# Interface mutations in a minibinder against a Bacillota receiver domain protein

The starting design was an 82-residue helical minibinder that laid its first two helices, and the loop between them, against a largely helical surface of the target, a cyclic-phosphate processing Receiver domain-containing protein from Bacillota.

Target sequence: MKEKINLYVDDLRDCPEGFVIARNIAQAKYYLENFQIETLSLDHDLGVDEQGNLIPTGYDLVKYICEKSLRAERIYLHTDNPVGRDNMYYTLLGAQKRGFIDADIKIYYYAITQNKYSDEVYENSIKLK

Starting design: QRRATLAELNKAFGNLQYLAYGFDSEGVEAFRRLLESGRFEMNSETRRIIDSVIEHRGRLAEEDPEIAEALERFIRVARELQ

Predicted complex (target, then binder):
Amino acid sequence: MKEKINLYVDDLRDCPEGFVIARNIAQAKYYLENFQIETLSLDHDLGVDEQGNLIPTGYDLVKYICEKSLRAERIYLHTDNPVGRDNMYYTLLGAQKRGFIDADIKIYYYAITQNKYSDEVYENSIKLK
Amino acid sequence: QRRATLAELNKAFGNLQYLAYGFDSEGVEAFRRLLESGRFEMNSETRRIIDSVIEHRGRLAEEDPEIAEALERFIRVARELQ
């Protein structure tokens, strides 16, 4: 039976109290595969190489999660990159729609601290086109 | 006459990502990375990448009316971008 943790993926920032931190995609993959994840919080930008190119990002981790059908009970996106946030968010939702990840995973568009508003606000925005 | 914004382009692309999950291409990935970089500029190279996305999604749109509708919106926003 796997131990349960809260996982924060960020190359620079400190995590909230009660979280385990992964500084890169390899560390994040390790935790996702070996632990039950209660809360997962993702950044998009995880650093650059010596040429200034983005190294594997939170989007690449999202793809891995979806391809391997991994699970967290709740997923938050704490990135300041609005494009990366959208790409991660819509990919997670698309994967749920097609059954690649469990439909009952709760996916939140904003960081934990910003998600004191209900999921209803974002669901209604999508539906009320 | 109102011009489209990059935020509107991102949203239109995001809807396509949602609807077309599982059907990626090199052009789609190049476009996503360009948007995520924060260095998007409309130029001939960017236009070729956008055309690649439209072509790829156009094939999916032939079989899926939701993708067709989302693609029409993406094309309109891309044409109106600055």

On binder helix 1, N10 rested against target V83, and Y18 against target Y90, L93, G94 and K97. In the loop, Y21 nestled among target C66, T91, G94, A95, R98 and F100, while L19 and F23 also met target R98. On helix 2, R32 lay against target Y59 and N87, and E36 hydrogen-bonded to target H44 and N87.

All structures and effects on binding were computed, not measured. Each candidate was made from, and compared with, the best design so far, called the baseline. Mutations always refer to the binder.

## 1. Candidate E29H

Predicted binding of E29H was about level with the baseline, and the mutation was not kept. Binder E29 had only grazed target Y59 and K63, and histidine grazed Y59 alone. Binder D24 formed a salt bridge with target K63, which may have offset any small loss.

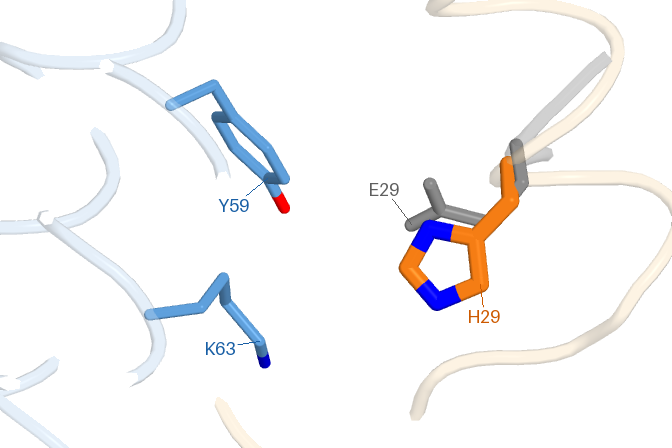
E29H beside target Y59 and K63, with the old side chain in gray, the new one in orange and target residues in blue. Dashes in these pictures mark polar contacts in a single prediction; the text goes by what most predictions agree on, which may be fewer bonds.

## 2. Candidate Y18F/E29F/E36Q

The computed outcome for Y18F/E29F/E36Q was a large loss against the baseline. The mutations removed a hydroxyl from helix 1 and two negative charges from helix 2, including the carboxylate bonded to target H44 and N87. No reliable bound arrangement emerged, and the loss could not be assigned to any one change.

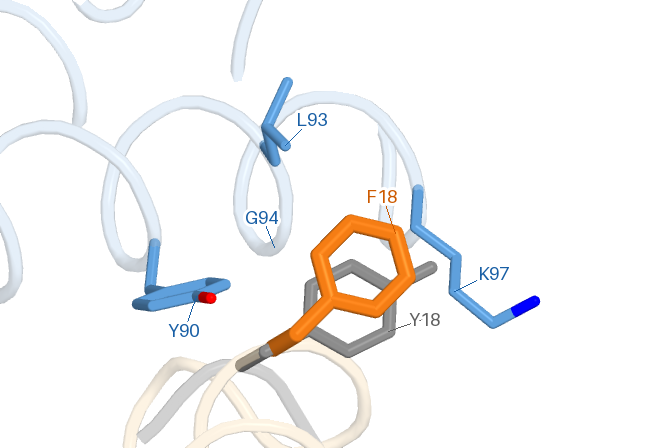
Y18F with target Y90, L93, G94 and K97.

## 3. Candidate F23M/R32V

F23M/R32V was predicted to hurt binding severely. Binder F23 had leaned on target R98, and R32 on target Y59 and N87. Methionine lacks the flat ring that suits an arginine neighbor, and valine lacks arginine's reach. Either could have mattered, but the candidate could not be placed with confidence.

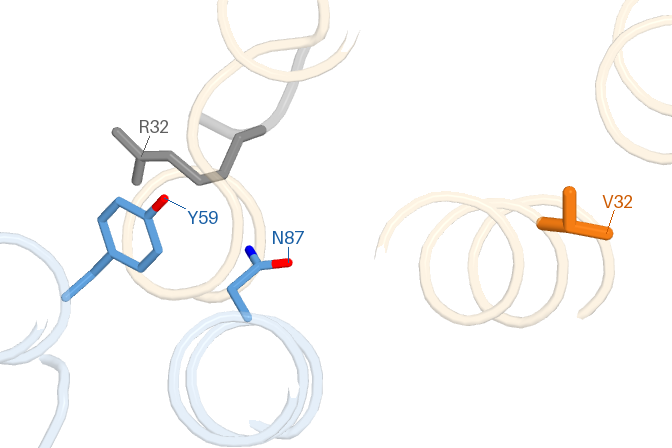
R32V laid onto the baseline pose, with target Y59 and N87.

## 4. Candidate E29S/R73E

Predicted affinity for E29S/R73E stayed about the same, so the starting design remained the baseline. Serine gave up the faint contacts with target Y59 and K63, while binder position 73, on helix 4, had no stable contact with either charge. As with E29H, the glutamate at 29 appeared dispensable in this background.

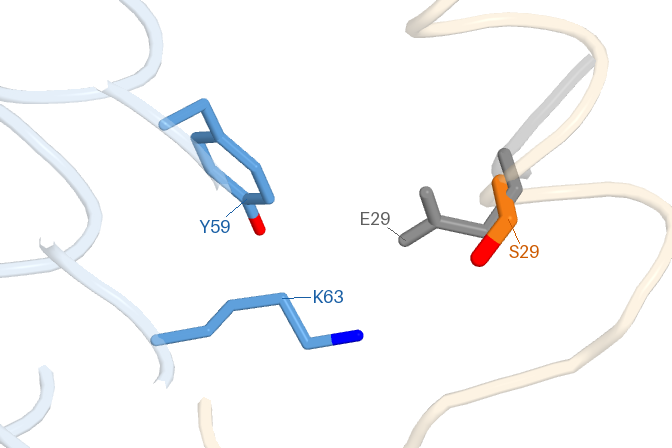
E29S with target Y59 and K63.

## 5. Candidate L35F/R73M

Introducing L35F/R73M lowered the binder's predicted affinity. Binder L35 had only brushed target V83, R73 had no lasting contact, and the new binding mode was uncertain. Since position 73 had accepted glutamate, crowding by the larger ring at 35 was a plausible cause, although the two mutations were not separated.

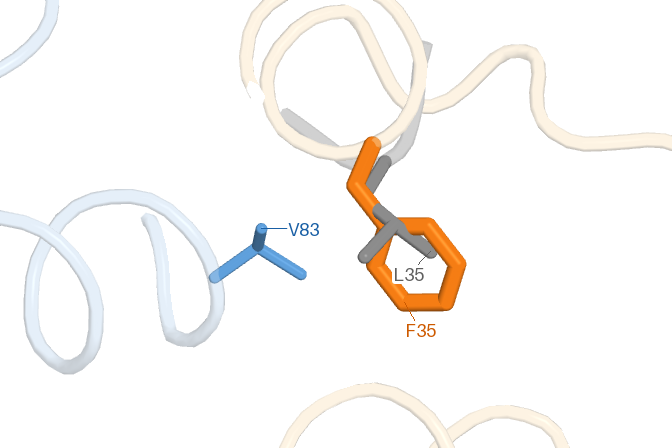
L35F beside target V83.

## 6. Candidate G14N/A20Q

Modelled binding of G14N/A20Q showed a gain, and this candidate became the baseline. Binder G14, lacking a side chain, had scarcely reached target Y90. Asparagine settled against target D86 and Y90 and hydrogen-bonded to N87, whereas binder position 20 stayed at the fringe of target R98. The contacts suggested that the benefit came from an amide filling space beside a polar patch, though G14N was not tested alone.

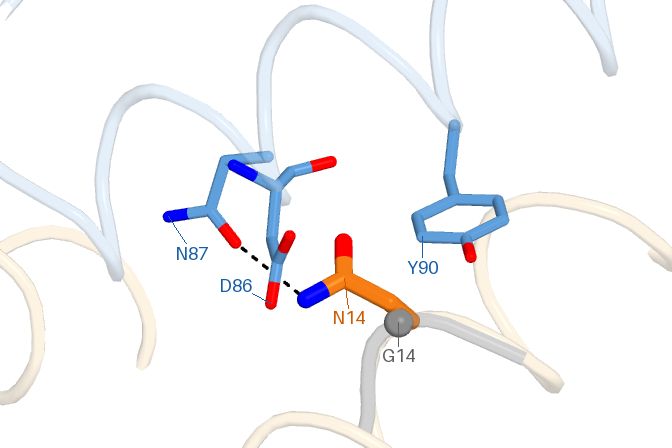
G14N with target D86, N87 and Y90.

## 7. Candidate Y18I/F23D/E36I

Relative to the new baseline, the predicted outcome for Y18I/F23D/E36I was a heavy loss. Binder Y18 had covered target L93, G94 and K97, F23 had skimmed target R98, and E36 had hydrogen-bonded to target H44. No dependable complex was obtained. Isoleucine offers neither a broad ring nor a hydrogen-bonding side chain, so two attachment points may have weakened together.

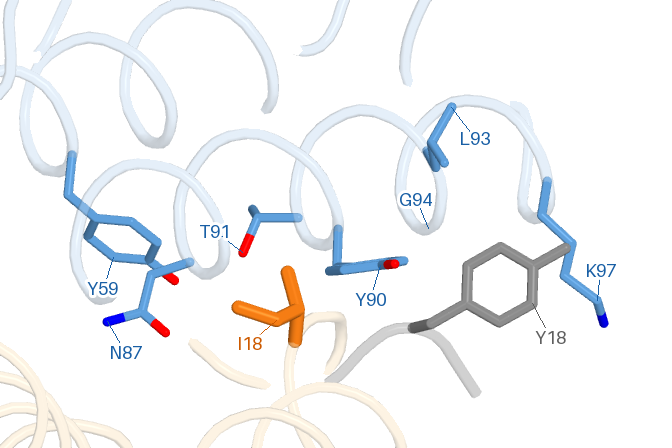
Y18I superimposed on the baseline pose, with target residues including Y90, L93, G94 and K97.

## 8. Candidate L35N

L35N badly impaired computed binding. The binder could no longer be positioned reliably, which the leucine's marginal contact with target V83 did not explain. Leucine may instead support the binder's own packing, a role for which polar asparagine is poorly suited. A need for a nonpolar side chain of that size would also fit the result with L35F/R73M.

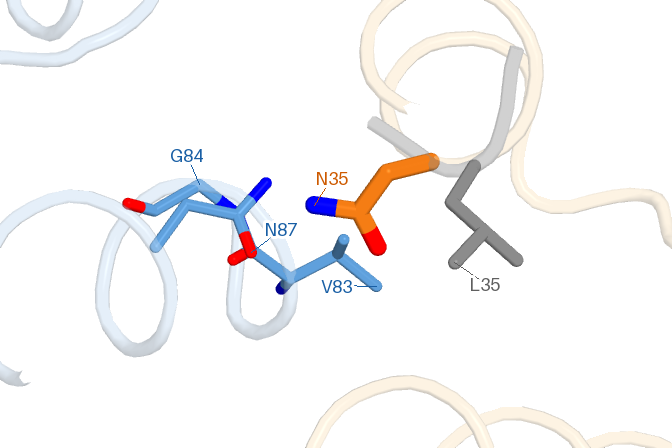
L35N laid onto the baseline pose, with target V83, G84 and N87.

## 9. Candidate E29W

Predicted affinity for E29W fell sharply. In this baseline, binder E29 formed a salt bridge with target K63, which tryptophan cannot make, and the candidate had no well-defined binding mode. Histidine and serine had been tolerated earlier, so the bulk of the indole may have been the problem, or the salt bridge may have mattered more in this background.

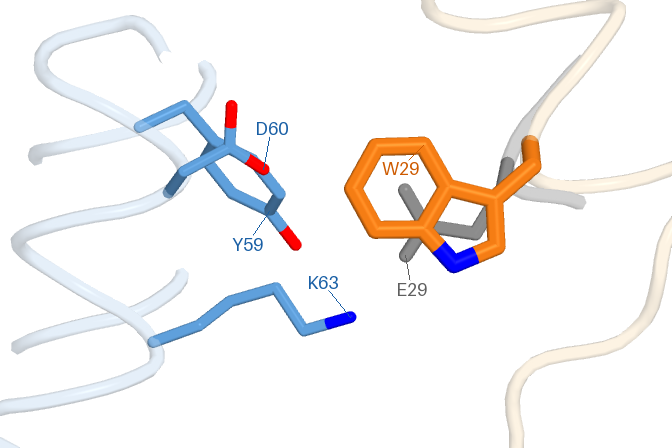
E29W with target Y59, D60 and K63.

## 10. Candidate Y21D/R39S

Introducing Y21D/R39S greatly lowered expected affinity. Binder Y21 had been seated among target C66, T91, G94, A95 and F100, whereas R39 had no persistent partner on the target. The new contacts could not be established, but the old ones pointed to loss of the tyrosine as the likelier cause.

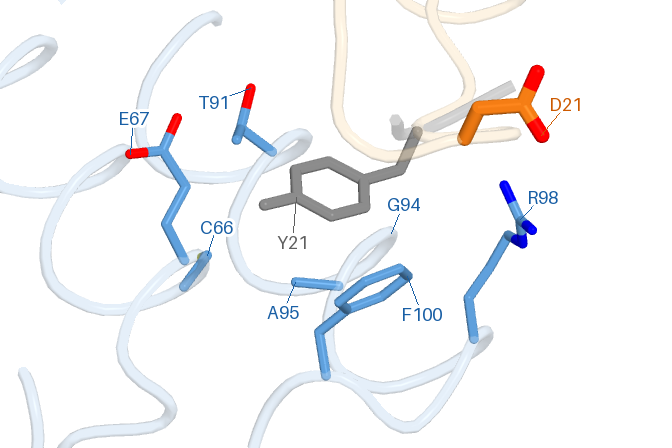
Y21D from the double mutant laid onto the baseline pose, with target residues including C66, T91, A95 and F100.

## 11. Candidate Y21D

When Y21D was examined alone, the result was a large predicted loss relative to the baseline. The complex was again unresolved, showing that R39S was not needed for the effect. The tyrosine's site on the target was mostly nonpolar, with G94 leaving room for a ring. A short, charged aspartate would probably leave that space unfilled and be costly to withdraw from water.

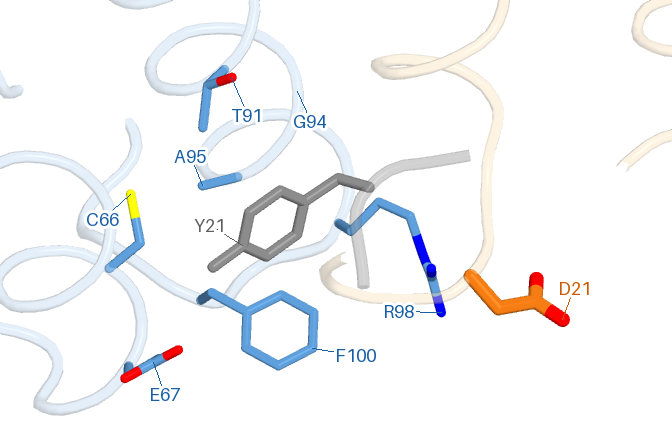
Y21D alone on the baseline pose, with target residues including G94, A95, R98 and F100.

## 12. Candidate N10Q

The computed outcome for N10Q was a large gain, and the mutation joined the baseline. Binder N10 had touched target V83 and hydrogen-bonded to D86. Glutamine, one methylene longer, lay against both and bonded to target N87.

Its neighbors on helix 1 adjusted as well. Binder N14 switched its hydrogen bond from target N87 to D86, and binder Q17 gained both packing and a hydrogen bond with target N87. The extra reach apparently let three amides share this polar patch more effectively.

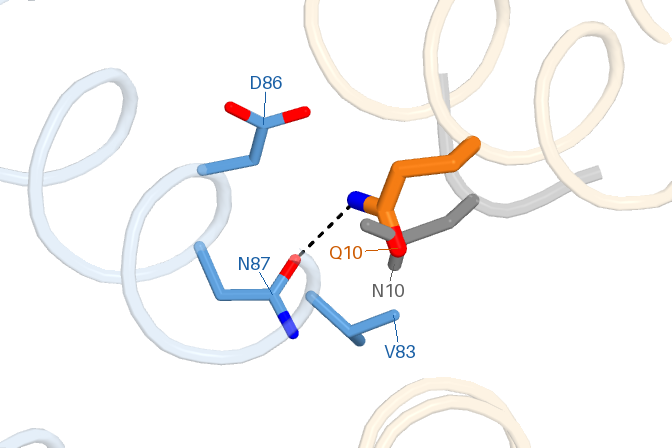
N10Q with target V83, D86 and N87.

## 13. Candidate N14Q/Y18M/Y21L

N14Q/Y18M/Y21L was predicted to weaken binding greatly. It lengthened the amide bonded to target D86 and replaced both tyrosines around target G94 with nonaromatic side chains. No trustworthy placement was found. Hydrophobicity alone may not substitute for the rings, although the change at binder position 14 could also have been responsible.

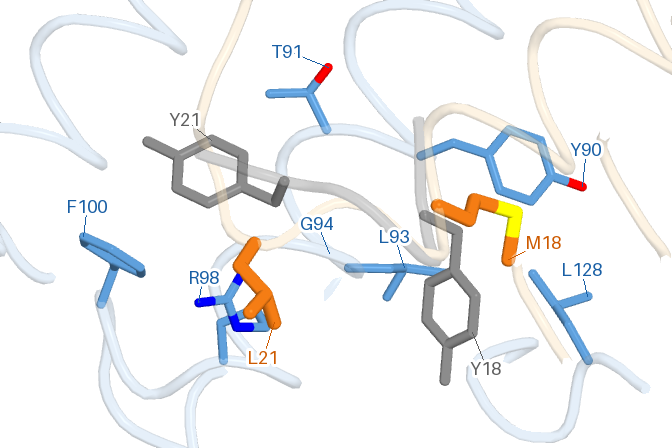
Y21L and Y18M laid onto the baseline pose, with target residues including Y90, L93, G94 and F100.

## 14. Candidate Q20A/D51S/R57F

Predicted affinity for Q20A/D51S/R57F went up, and all three mutations were carried forward. Q20A restored the original alanine, which, like glutamine, only skirted target R98. Binder positions 51 and 57, on helix 3, had no stable target contact before or after. The contacts therefore did not explain the gain, and no single mutation could be credited.

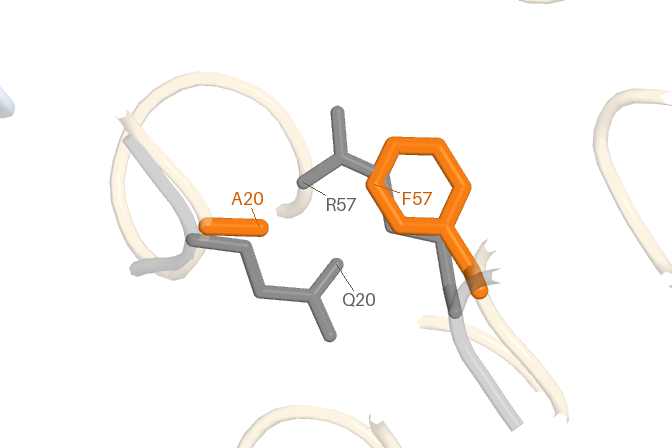
Q20A and R57F, with no target residue close enough to be drawn.

## 15. Candidate Q10Y

Introducing Q10Y sharply reduced modelled affinity. Tyrosine still lay against target V83 and D86 and made hydrogen bonds to the target backbone at V83 and N87. Binder Q17 lost its packing against target N87, while binder L19 gained a backbone hydrogen bond to target R98. The rigid ring may have disturbed the fit of the neighboring amides, though these shifts were modest for so large a loss.

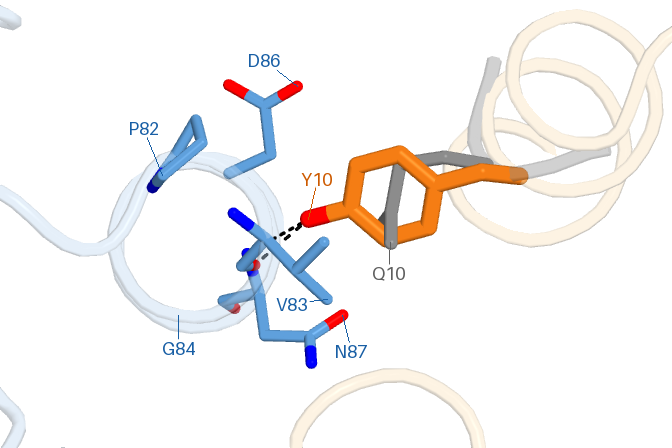
Q10Y with target P82, V83, G84, D86 and N87.

## 16. Candidate Q10E/N14G/H56F

Computed binding of Q10E/N14G/H56F fell far below the baseline. Binder E10 retained only the contact with target V83, G14 lost target D86 and hardly reached Y90, and position 56 remained off the interface. The salt bridge from binder E29 to target K63 also disappeared, although binder Y21 and E36 regained contacts with target R98 and N81, respectively. Repulsion between the new glutamate and target D86, together with removal of the amide at 14, was a reasonable but unisolated explanation.

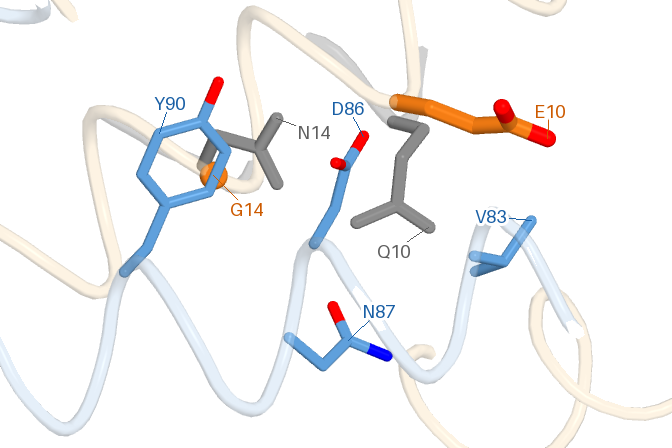
Q10E and N14G with target V83, D86, N87 and Y90.

## 17. Candidate Q10R

Against the baseline, the predicted outcome for Q10R was a large loss. Arginine stayed on target V83 and formed a salt bridge with D86, and binder Y18 gained contact with target Y90. However, the hydrogen bond from binder position 10 to target N87 was gone. Charge pairing seemed a poor exchange for a neutral amide of suitable length.

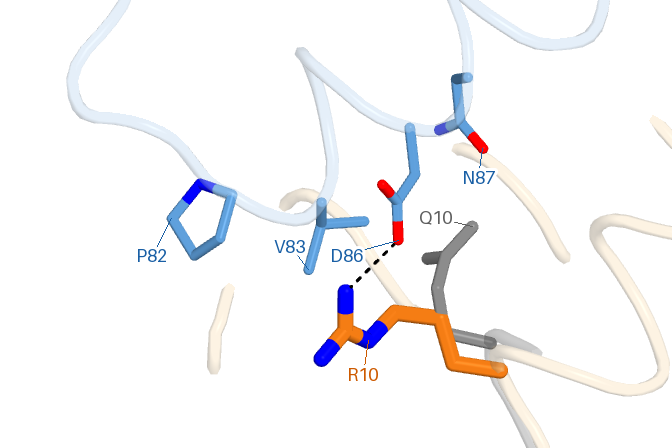
Q10R with target P82, V83, D86 and N87.

## 18. Candidate Y18V/D24T/R32L

Y18V/D24T/R32L strongly harmed predicted binding. The mutations removed the ring lying on target L93, G94 and K97, a charge near target K63, and the long side chain spanning target Y59 and N87. Shorter replacements at 18 and 32 may have loosened both interface helices, but without a credible complex or single mutants the cause remained open.

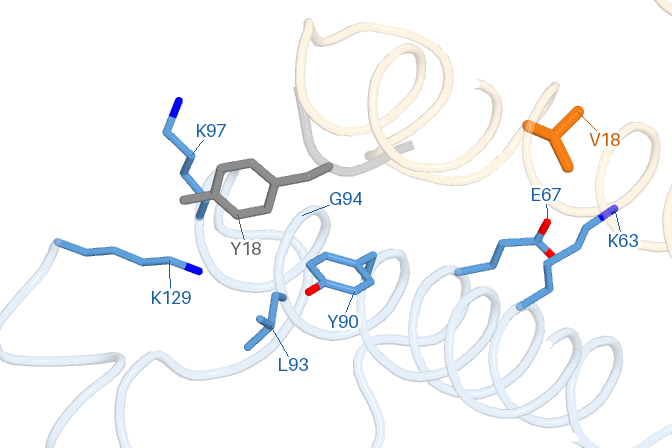
Y18V laid onto the baseline pose, with target residues including Y90, L93, G94 and K97.

## Final design and target preferences

The best design was candidate 14, which carried N10Q/G14N/D51S/R57F relative to the start. It was predicted to bind far better than the starting design, with a confidently modelled interface.

Final design: QRRATLAELQKAFNNLQYLAYGFDSEGVEAFRRLLESGRFEMNSETRRIISSVIEHFGRLAEEDPEIAEALERFIRVARELQ

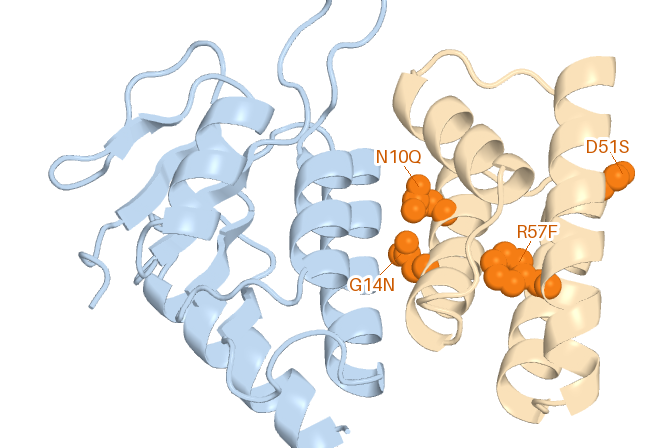
The whole final complex, with the target in pale blue, the binder in pale orange and side chains that differ from the start as orange spheres.

The predictions favored a row of neutral amides on binder helix 1. Q10 hydrogen-bonded to target N87, N14 to target D86, and Q17, in the final complex, to target T91. Position 10 had the clearest evidence, with glutamine preferred over asparagine, tyrosine and arginine in single substitutions. The predictions also favored tyrosines at binder positions 18 and 21, covering the largely nonpolar surface around target G94, although only Y21 was mutated alone.

On helix 2, the favored design kept E29 paired with target K63, R32 against target Y59 and N87, E36 bonded to target H44 and N87, and leucine at 35. Support for R32 and E36 came from their contacts and from combined mutations only. The changes to avoid, by these predictions, were aspartate at 21, tryptophan at 29, a polar or possibly larger residue at 35, combinations that removed Y18, and a bulky or charged side chain at 10, even one offering a new salt bridge.